# Nanobody variants against a Deinococcus DinB-like domain-containing protein

Target sequence: MPEELAHYRSRGARALVLLHEQQLRQCVEAVKQAKAQGISLPITAEEHYQSLDVLLHHILRSARIYLLRICQNLKLPTPEIGPVPDIGNLPTQTDQYLDDLLARWRLPLAAVTDAQMEPDPELYFAGMPYWVDAMLEHAVMHPVRHEFQLRELMRQG

Starting nanobody, numbered sequentially like the target: EVQLVESGGGLVQPGGSLRLSCAASGRTDDIAFVGWFRQAPGQEREFVALIDLLFDVTDYSDSAKGRFTISRDNAKNTVYLQMNSLKPEDTGVYFCAANVVTGRRFEYWGQGTQVTVSS

Predicted structure:
Amino acid sequence: MPEELAHYRSRGARALVLLHEQQLRQCVEAVKQAKAQGISLPITAEEHYQSLDVLLHHILRSARIYLLRICQNLKLPTPEIGPVPDIGNLPTQTDQYLDDLLARWRLPLAAVTDAQMEPDPELYFAGMPYWVDAMLEHAVMHPVRHEFQLRELMRQG
Amino acid sequence: EVQLVESGGGLVQPGGSLRLSCAASGRTDDIAFVGWFRQAPGQEREFVALIDLLFDVTDYSDSAKGRFTISRDNAKNTVYLQMNSLKPEDTGVYFCAANVVTGRRFEYWGQGTQVTVSS
Repeated sequence: MPEELAHYRSRGARALVLLHEQQLRQCVEAVKQAKAQGISLPITAEEHYQSLDVLLHHILRSARIYLLRICQNLKLPTPEIGPVPDIGNLPTQTDQYLDDLLARWRLPLAAVTDAQMEPDPELYFAGMPYWVDAMLEHAVMHPVRHEFQLRELMRQG
Repeated sequence: EVQLVESGGGLVQPGGSLRLSCAASGRTDDIAFVGWFRQAPGQEREFVALIDLLFDVTDYSDSAKGRFTISRDNAKNTVYLQMNSLKPEDTGVYFCAANVVTGRRFEYWGQGTQVTVSS
């Protein structure tokens, strides 16, 4: 098969961008499936679990913020990713927003080098690594965690 | 454009408590960090506490650790600073500031709220 994003200078950045795209699409599909099954979210202190549309908004907003923060930390031009649609518009606008978001995700990190992926003490804050590699790994794992939780709920119902 | 408004300051006796609020409006989706800073008369503005709104990671100055707690309510776009065991040295104007992902670090500041700790 042809190699997607072959122009990326860093194999690690390329892999994490593609994995993020795959995992975010899977997570959004899991939300749609949970909505179709009428799954009720458990009552928790976590505000993102008030409804499936609130959770979906959170997931999409987080994906946008990860990329914007990575670009800010690298002093790259700000990606032009619009705000997530209001919760009431998600049933009709999620698919187009997701496609636009992920298309924008593919652009700004193509020239990132392996050196720029490495730990950077100036990007370490309060026990948290904010350098590119760490931020990309968090971006990938965020939808993975939410999908896992949703699929557990769907198996119980 | 982000706008920040502090509230909750006032006069309190040593050992007392106050809860400060930082209400955000405007383009709040772009806010990554919110911090609290304070300034006593004739002193430089100093860091008090910080929260990362994506990871819920918090940090505190040495003088705030163990006494102050920063928290948030995303539904109200508000960040709080719970200040316990207040000392006269905590007296000053408390400002909240926001780091937005599209701008410079801590580019946006509120007007401040006065905290006075005295007998």

All structures and outcomes here are computed predictions, not experimental measurements.

## The binding loops and target Tyr66 and Arg69

How does the binder fare with p.Phe33Ala/p.Phe55Leu/p.Arg104Asp, in CDR1, CDR2 and CDR3 respectively?

Result: The variant scores above the start and becomes the best design so far. Binder Ala33 gives up packing on target Phe125 and Tyr130 and only grazes Arg69. Leu55 keeps target Tyr66, Tyr130 and His138 but loses Met128 and Met135. Asp104 brushes target Gln72, which gains a hydrogen bond from binder Asn99 and packing from Arg105. These gains may outweigh the lost packing, but no mutation can be credited alone.

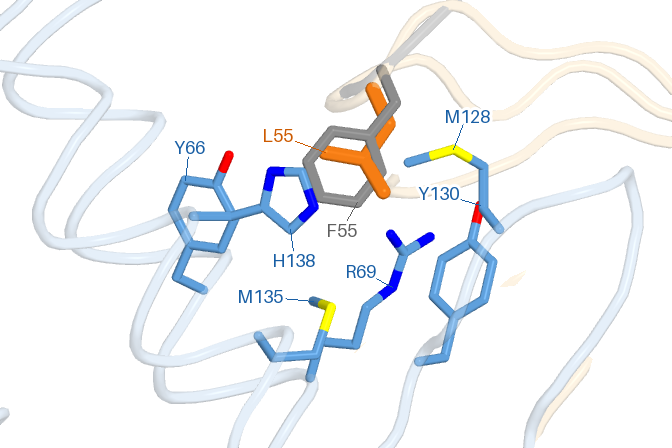
Binder p.Phe55Leu near target Tyr66, Tyr130 and His138, with the old side chain gray, the new one orange and target residues blue. The close-ups each come from a single predicted structure, whose polar contacts are dashed; the discussion ignores those that don't recur across predictions.

What does p.Leu55Gly do in CDR2?

Result: It is predicted to weaken binding, so Leu55 stays. Glycine has no side chain to cover target Tyr66, Tyr130 and His138, and the lost packing on these rings probably explains the drop.

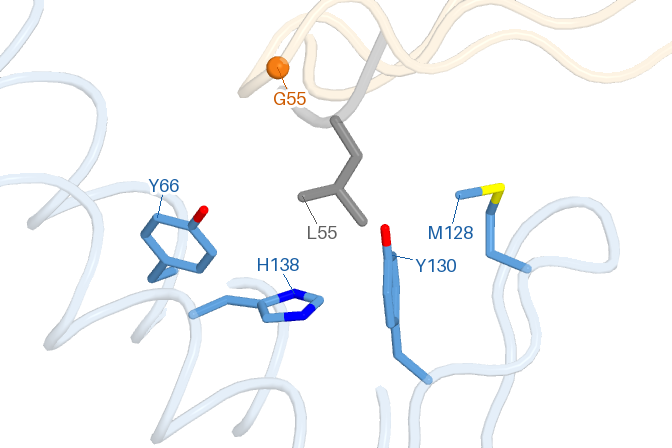
Binder p.Leu55Gly near target Tyr66, Tyr130 and His138.

How does p.Ala32Asp in CDR1 compare?

Result: This mutation is predicted to strengthen binding and is carried forward. Alanine only skims target Ile65 and Arg69, whereas aspartate packs against Arg69 and adds a salt bridge and a backbone hydrogen bond to it. Pairing opposite charges is the likely benefit.

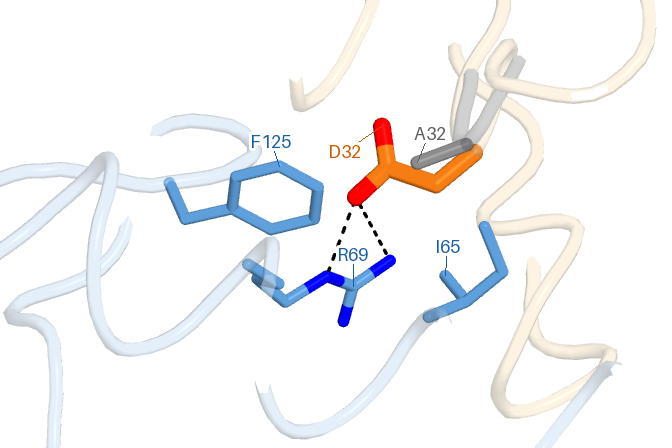
Binder p.Ala32Asp near target Ile65, Arg69 and Phe125.

## CDR3 and the target helix bearing Arg69

What follows from p.Arg105Ile in CDR3?

Result: The variant scores far below the best design so far and is dropped. Binder Arg105 packs on target Gln72, and a short, branched hydrophobe may suit that polar spot poorly. The variant cannot be placed reliably on the target, so its own contacts are unknown.

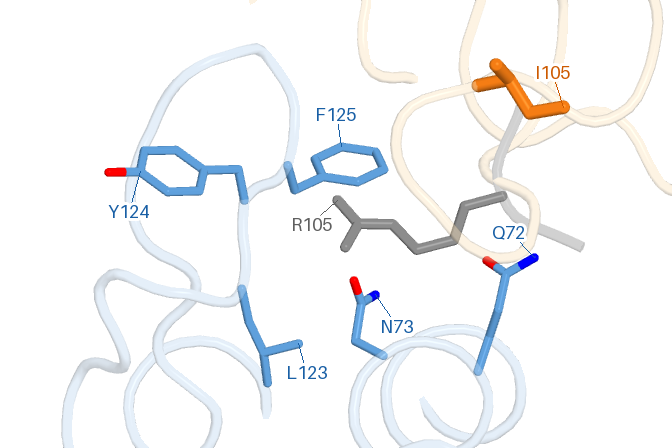
Binder p.Arg105Ile, laid onto the earlier design's pose, near target Gln72 and Asn73.

How does p.Asp32Ser in CDR1 fare?

Result: Predicted binding weakens, and Asp32 stays. Serine hydrogen-bonds to target Arg69 but loses the salt bridge and packing, suggesting that polarity alone cannot replace the charge.

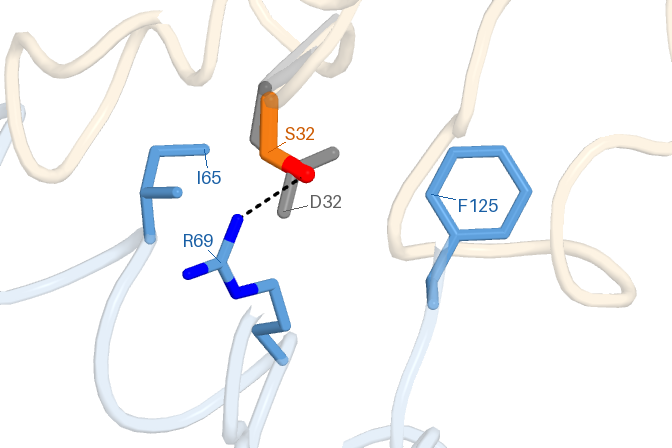
Binder p.Asp32Ser near target Ile65 and Arg69.

What is the effect of p.Ile31Leu/p.Asp59Ser/p.Val101Ile, one mutation in each CDR?

Result: The combination is predicted to weaken binding greatly and is discarded. Binder Leu31 keeps the backbone hydrogen bond to target Arg61, and Ser59 gains packing and a hydrogen bond at target Ala126. Binder Ile101 still packs on target Ile65 and Leu68 but loses Arg69. These modest changes do not explain so large a drop.

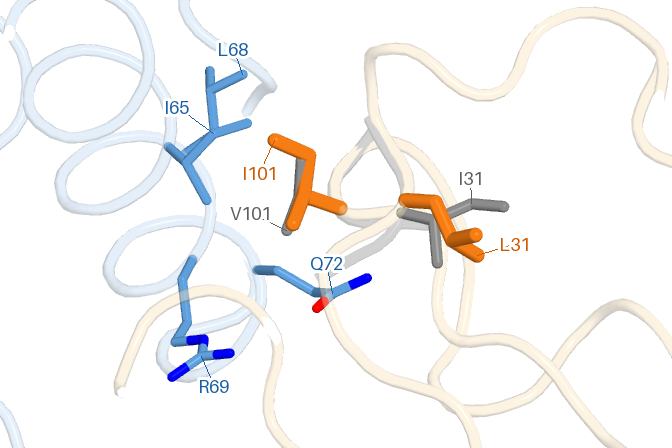
Binder p.Val101Ile and p.Ile31Leu, with target Ile65, Leu68, Arg69 and Gln72.

Where does p.Asp32Gln/p.Gly103Gln/p.Arg105Val, in CDR1 and CDR3, stand?

Result: It scores far below the best design so far, which is retained. Binder Gln32 hydrogen-bonds to target Arg69, but the salt bridges from positions 32 and 52 both disappear. The backbone hydrogen bond at binder 103 moves from target Gln72 to Arg69, and Val105 has no lasting contact. Losses at both target residues may contribute.

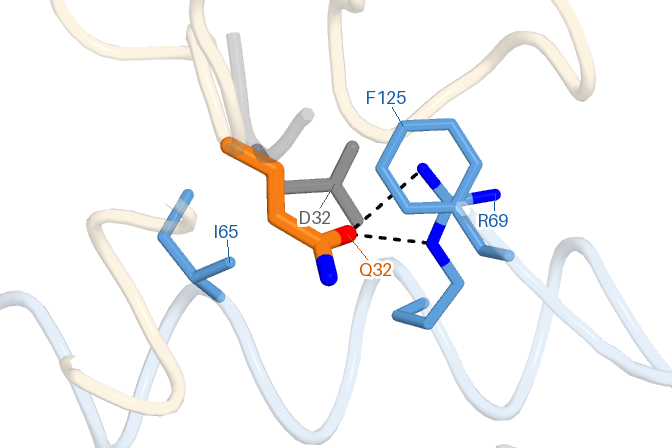
Binder p.Asp32Gln near target Ile65 and Arg69.

## Around target Tyr66, Arg69 and Gln72

What happens with p.Leu55Glu/p.Asn99Arg/p.Glu107Asp, in CDR2 and CDR3?

Result: The variant is predicted to weaken binding and is set aside. Binder Glu55 keeps the packing on target Tyr66 and His138 and adds hydrogen bonds to both. Arg99 reaches target Phe125, but loses the Gln72 hydrogen bond and brings a positive charge near Arg69. Binder 107 has no stable contact either way. Repulsion is a plausible cause, though it is not tested alone.

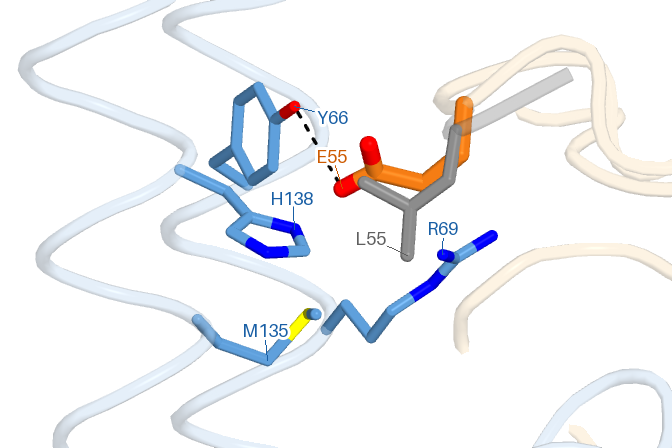
Binder p.Leu55Glu near target Tyr66 and His138.

How does the binder respond to p.Asp52Trp/p.Leu54Met/p.Val101Trp, in CDR2 and CDR3?

Result: It scores far below the best design so far, and no mutation is kept. The variant replaces binder Asp52, salt-bridged to target Arg69, along with Leu54 and Val101, which pack along the same helix. Bulky tryptophans may not fit there, but without a trustworthy pose that remains a guess.

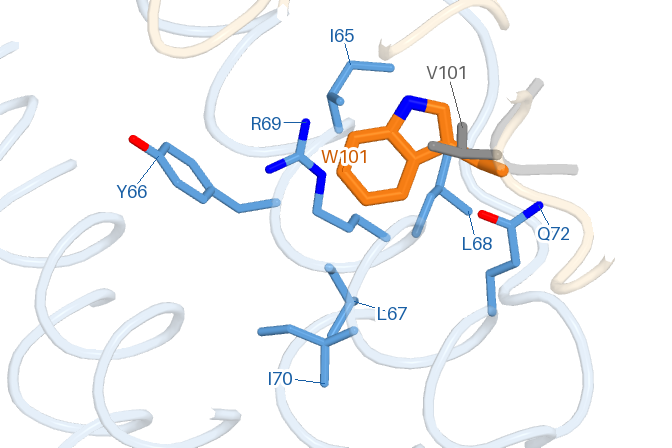
Binder p.Val101Trp, laid onto the earlier design's pose, near target Ile65, Leu68 and Arg69.

What does p.Arg105Asn do in CDR3?

Result: Predicted binding falls sharply, so Arg105 stays. Asparagine loses the packing on target Gln72 and finds no other partner. Since polar asparagine and hydrophobic isoleucine both fare badly, length or positive charge probably matters here.

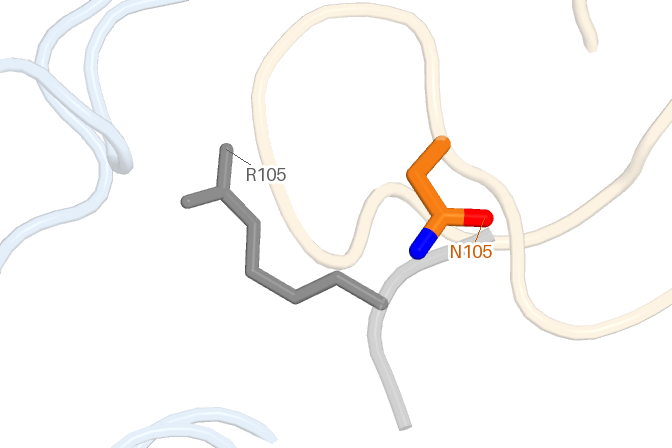
Binder p.Arg105Asn, with the old binder laid onto the new pose and no target residue close enough to draw.

How does p.Leu55Thr/p.Asn99Ser/p.Asp104Gly, in CDR2 and CDR3, compare?

Result: The variant scores far below the best design so far and is dropped. Binder Thr55 only grazes target Tyr66 and loses His138, while Ser99 gives up the hydrogen bond to target Gln72. Gly104 brushes Gln72 as aspartate does, but binder Arg105 no longer packs there. Shorter side chains seem to loosen both patches.

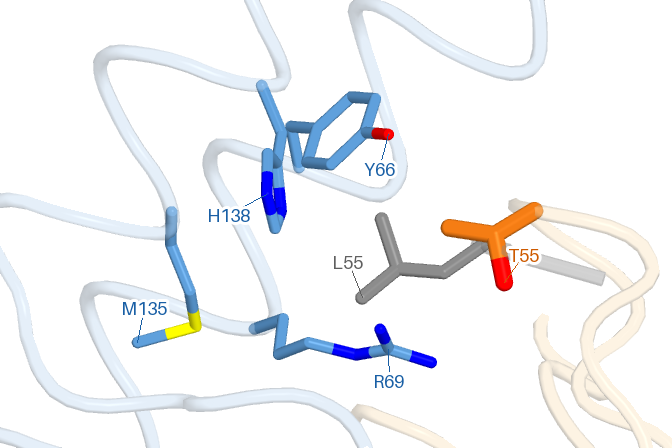
Binder p.Leu55Thr near target Tyr66 and His138.

What comes of p.Asp32Ile in CDR1?

Result: It is predicted to weaken binding greatly, and Asp32 remains. Isoleucine packs on target Ile65 and Arg69 but forms neither salt bridge nor hydrogen bond. Binder Leu54, Val101 and Arg105 also lose some packing. Its bulk may disturb the fit, which could explain why it fares worse than serine.

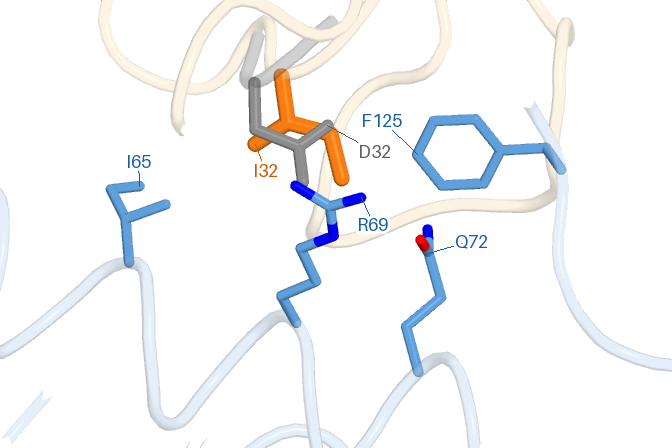
Binder p.Asp32Ile near target Ile65, Arg69 and Gln72.

## Around target Phe125 and Gln72

How does p.Ala33Phe/p.Leu55Gly/p.Arg105Glu, spanning all three CDRs, fare?

Result: It scores far below the best design so far and is discarded. Binder Phe33 packs on target Arg69, Phe125 and Met128, but Gly55 leaves Tyr66 and His138, and Glu105 trades target Gln72 for Phe125. Glycine at 55 is already unfavorable alone, and the charge reversal may add to the cost.

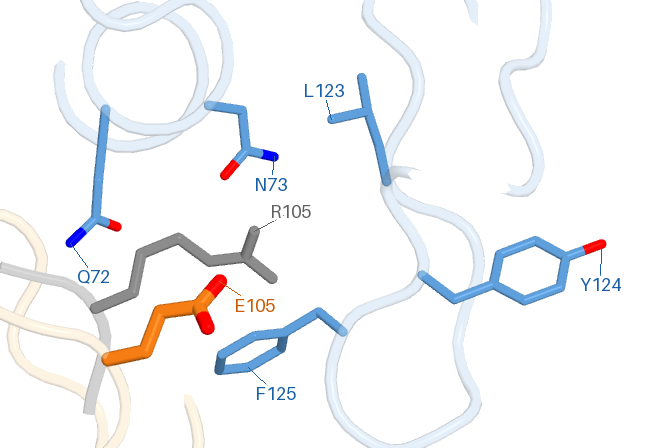
Binder p.Arg105Glu near target Gln72, Asn73 and Phe125.

What is the effect of p.Ala33Leu/p.Asp104Glu/p.Arg105Lys, in CDR1 and CDR3?

Result: The variant is predicted to strengthen binding and becomes the best design so far. Binder Leu33 packs on target Phe125, which alanine only skims. Lys105, still long and positive, keeps the packing on target Gln72 and adds a hydrogen bond to Asn73, while Glu104 remains marginal. Either new contact may help, despite the loss of binder Asp32's backbone hydrogen bond.

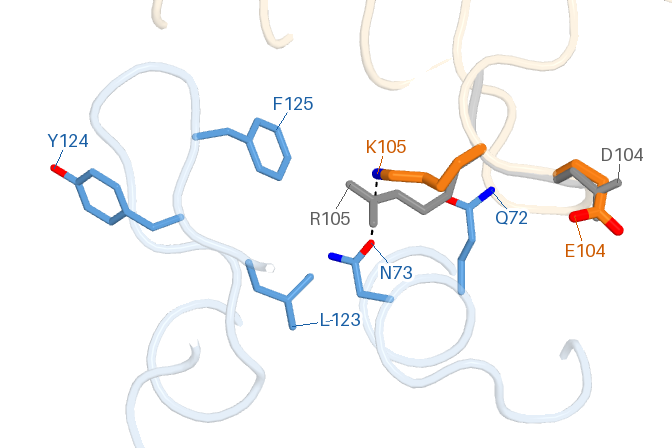
Binder p.Arg105Lys and p.Asp104Glu near target Gln72, Asn73 and Phe125.

What does p.Asn99Gln do in CDR3?

Result: Predicted binding weakens greatly, so Asn99 stays. Glutamine carries the same amide on a longer chain, yet loses the hydrogen bond to target Gln72. Binder Val100 loses its backbone bond there too, and Lys105 leaves target Gln72 and Asn73. Asparagine's exact reach appears to support this network.

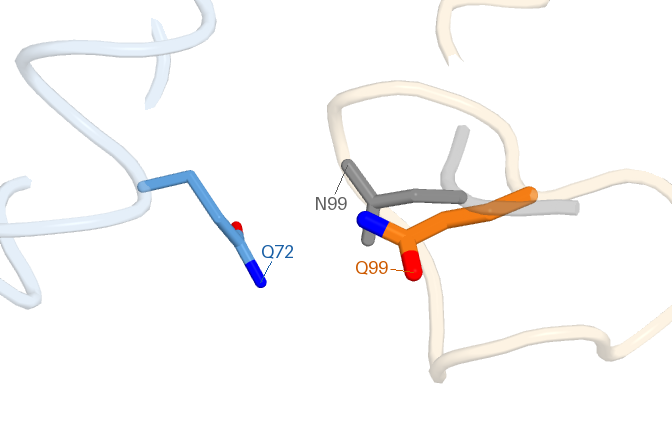
Binder p.Asn99Gln near target Gln72.

How does p.Leu50Arg in CDR2 compare?

Result: It scores far below the best design so far, and Leu50 is kept. Arginine still packs on target Phe125, but binder Asp32 and Asp52 lose packing on target Arg69 and Tyr130, respectively, and binder Asn99 loses its hydrogen bond. A long, charged side chain at this hydrophobic contact may unsettle its neighbors.

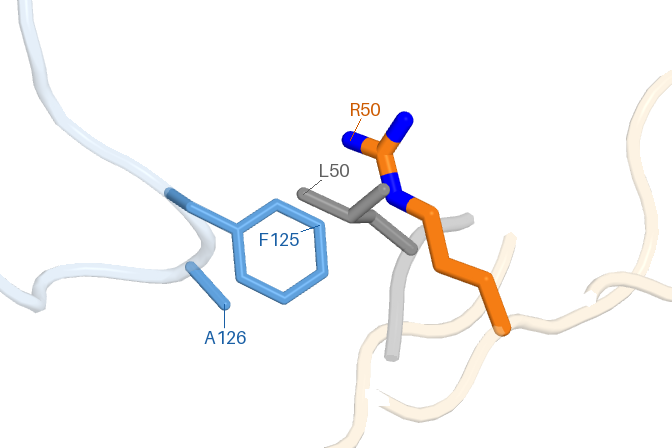
Binder p.Leu50Arg near target Phe125 and Ala126.

## What the target wants from a binder

The best design overall carries p.Ala32Asp/p.Phe33Leu/p.Phe55Leu/p.Arg104Glu/p.Arg105Lys. It scores far above the start, and its interface is modelled with confidence.

Final sequence: EVQLVESGGGLVQPGGSLRLSCAASGRTDDIDLVGWFRQAPGQEREFVALIDLLLDVTDYSDSAKGRFTISRDNAKNTVYLQMNSLKPEDTGVYFCAANVVTGEKFEYWGQGTQVTVSS

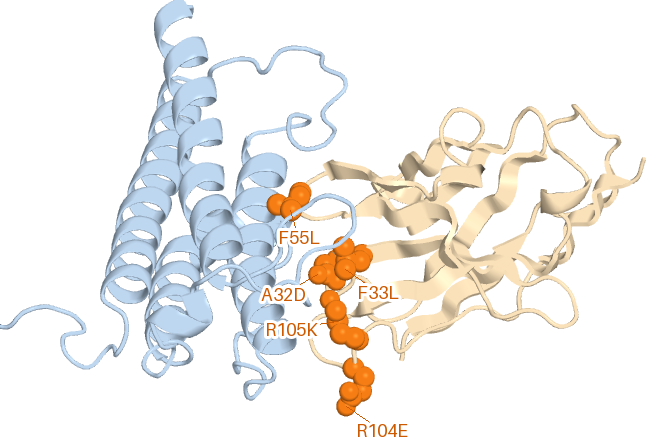
The final complex, with the target pale blue, the binder pale orange and side chains that differ from the start as orange spheres.

The predictions favor negative charge at target Arg69, supplied by binder Asp32 and Asp52; the evidence is most direct at 32. Around target Gln72 and Asn73, they favor Asn99 and a long, positive residue at 105, alongside backbone hydrogen bonds from binder Val100 and Gly103.

Medium-sized hydrophobic side chains provide most of the packing. Binder Leu33 and Leu50 meet target Phe125, Leu55 covers target Tyr66, Tyr130 and His138, and Leu54 and Val101 lie along the Arg69 helix.

The predictions argue against neutral residues at binder 32, glycine at 55, a longer side chain at 99, arginine at 50 and shorter, uncharged residues at 105. Tryptophans at 52 and 101 are also suspect, though they appear only in combination.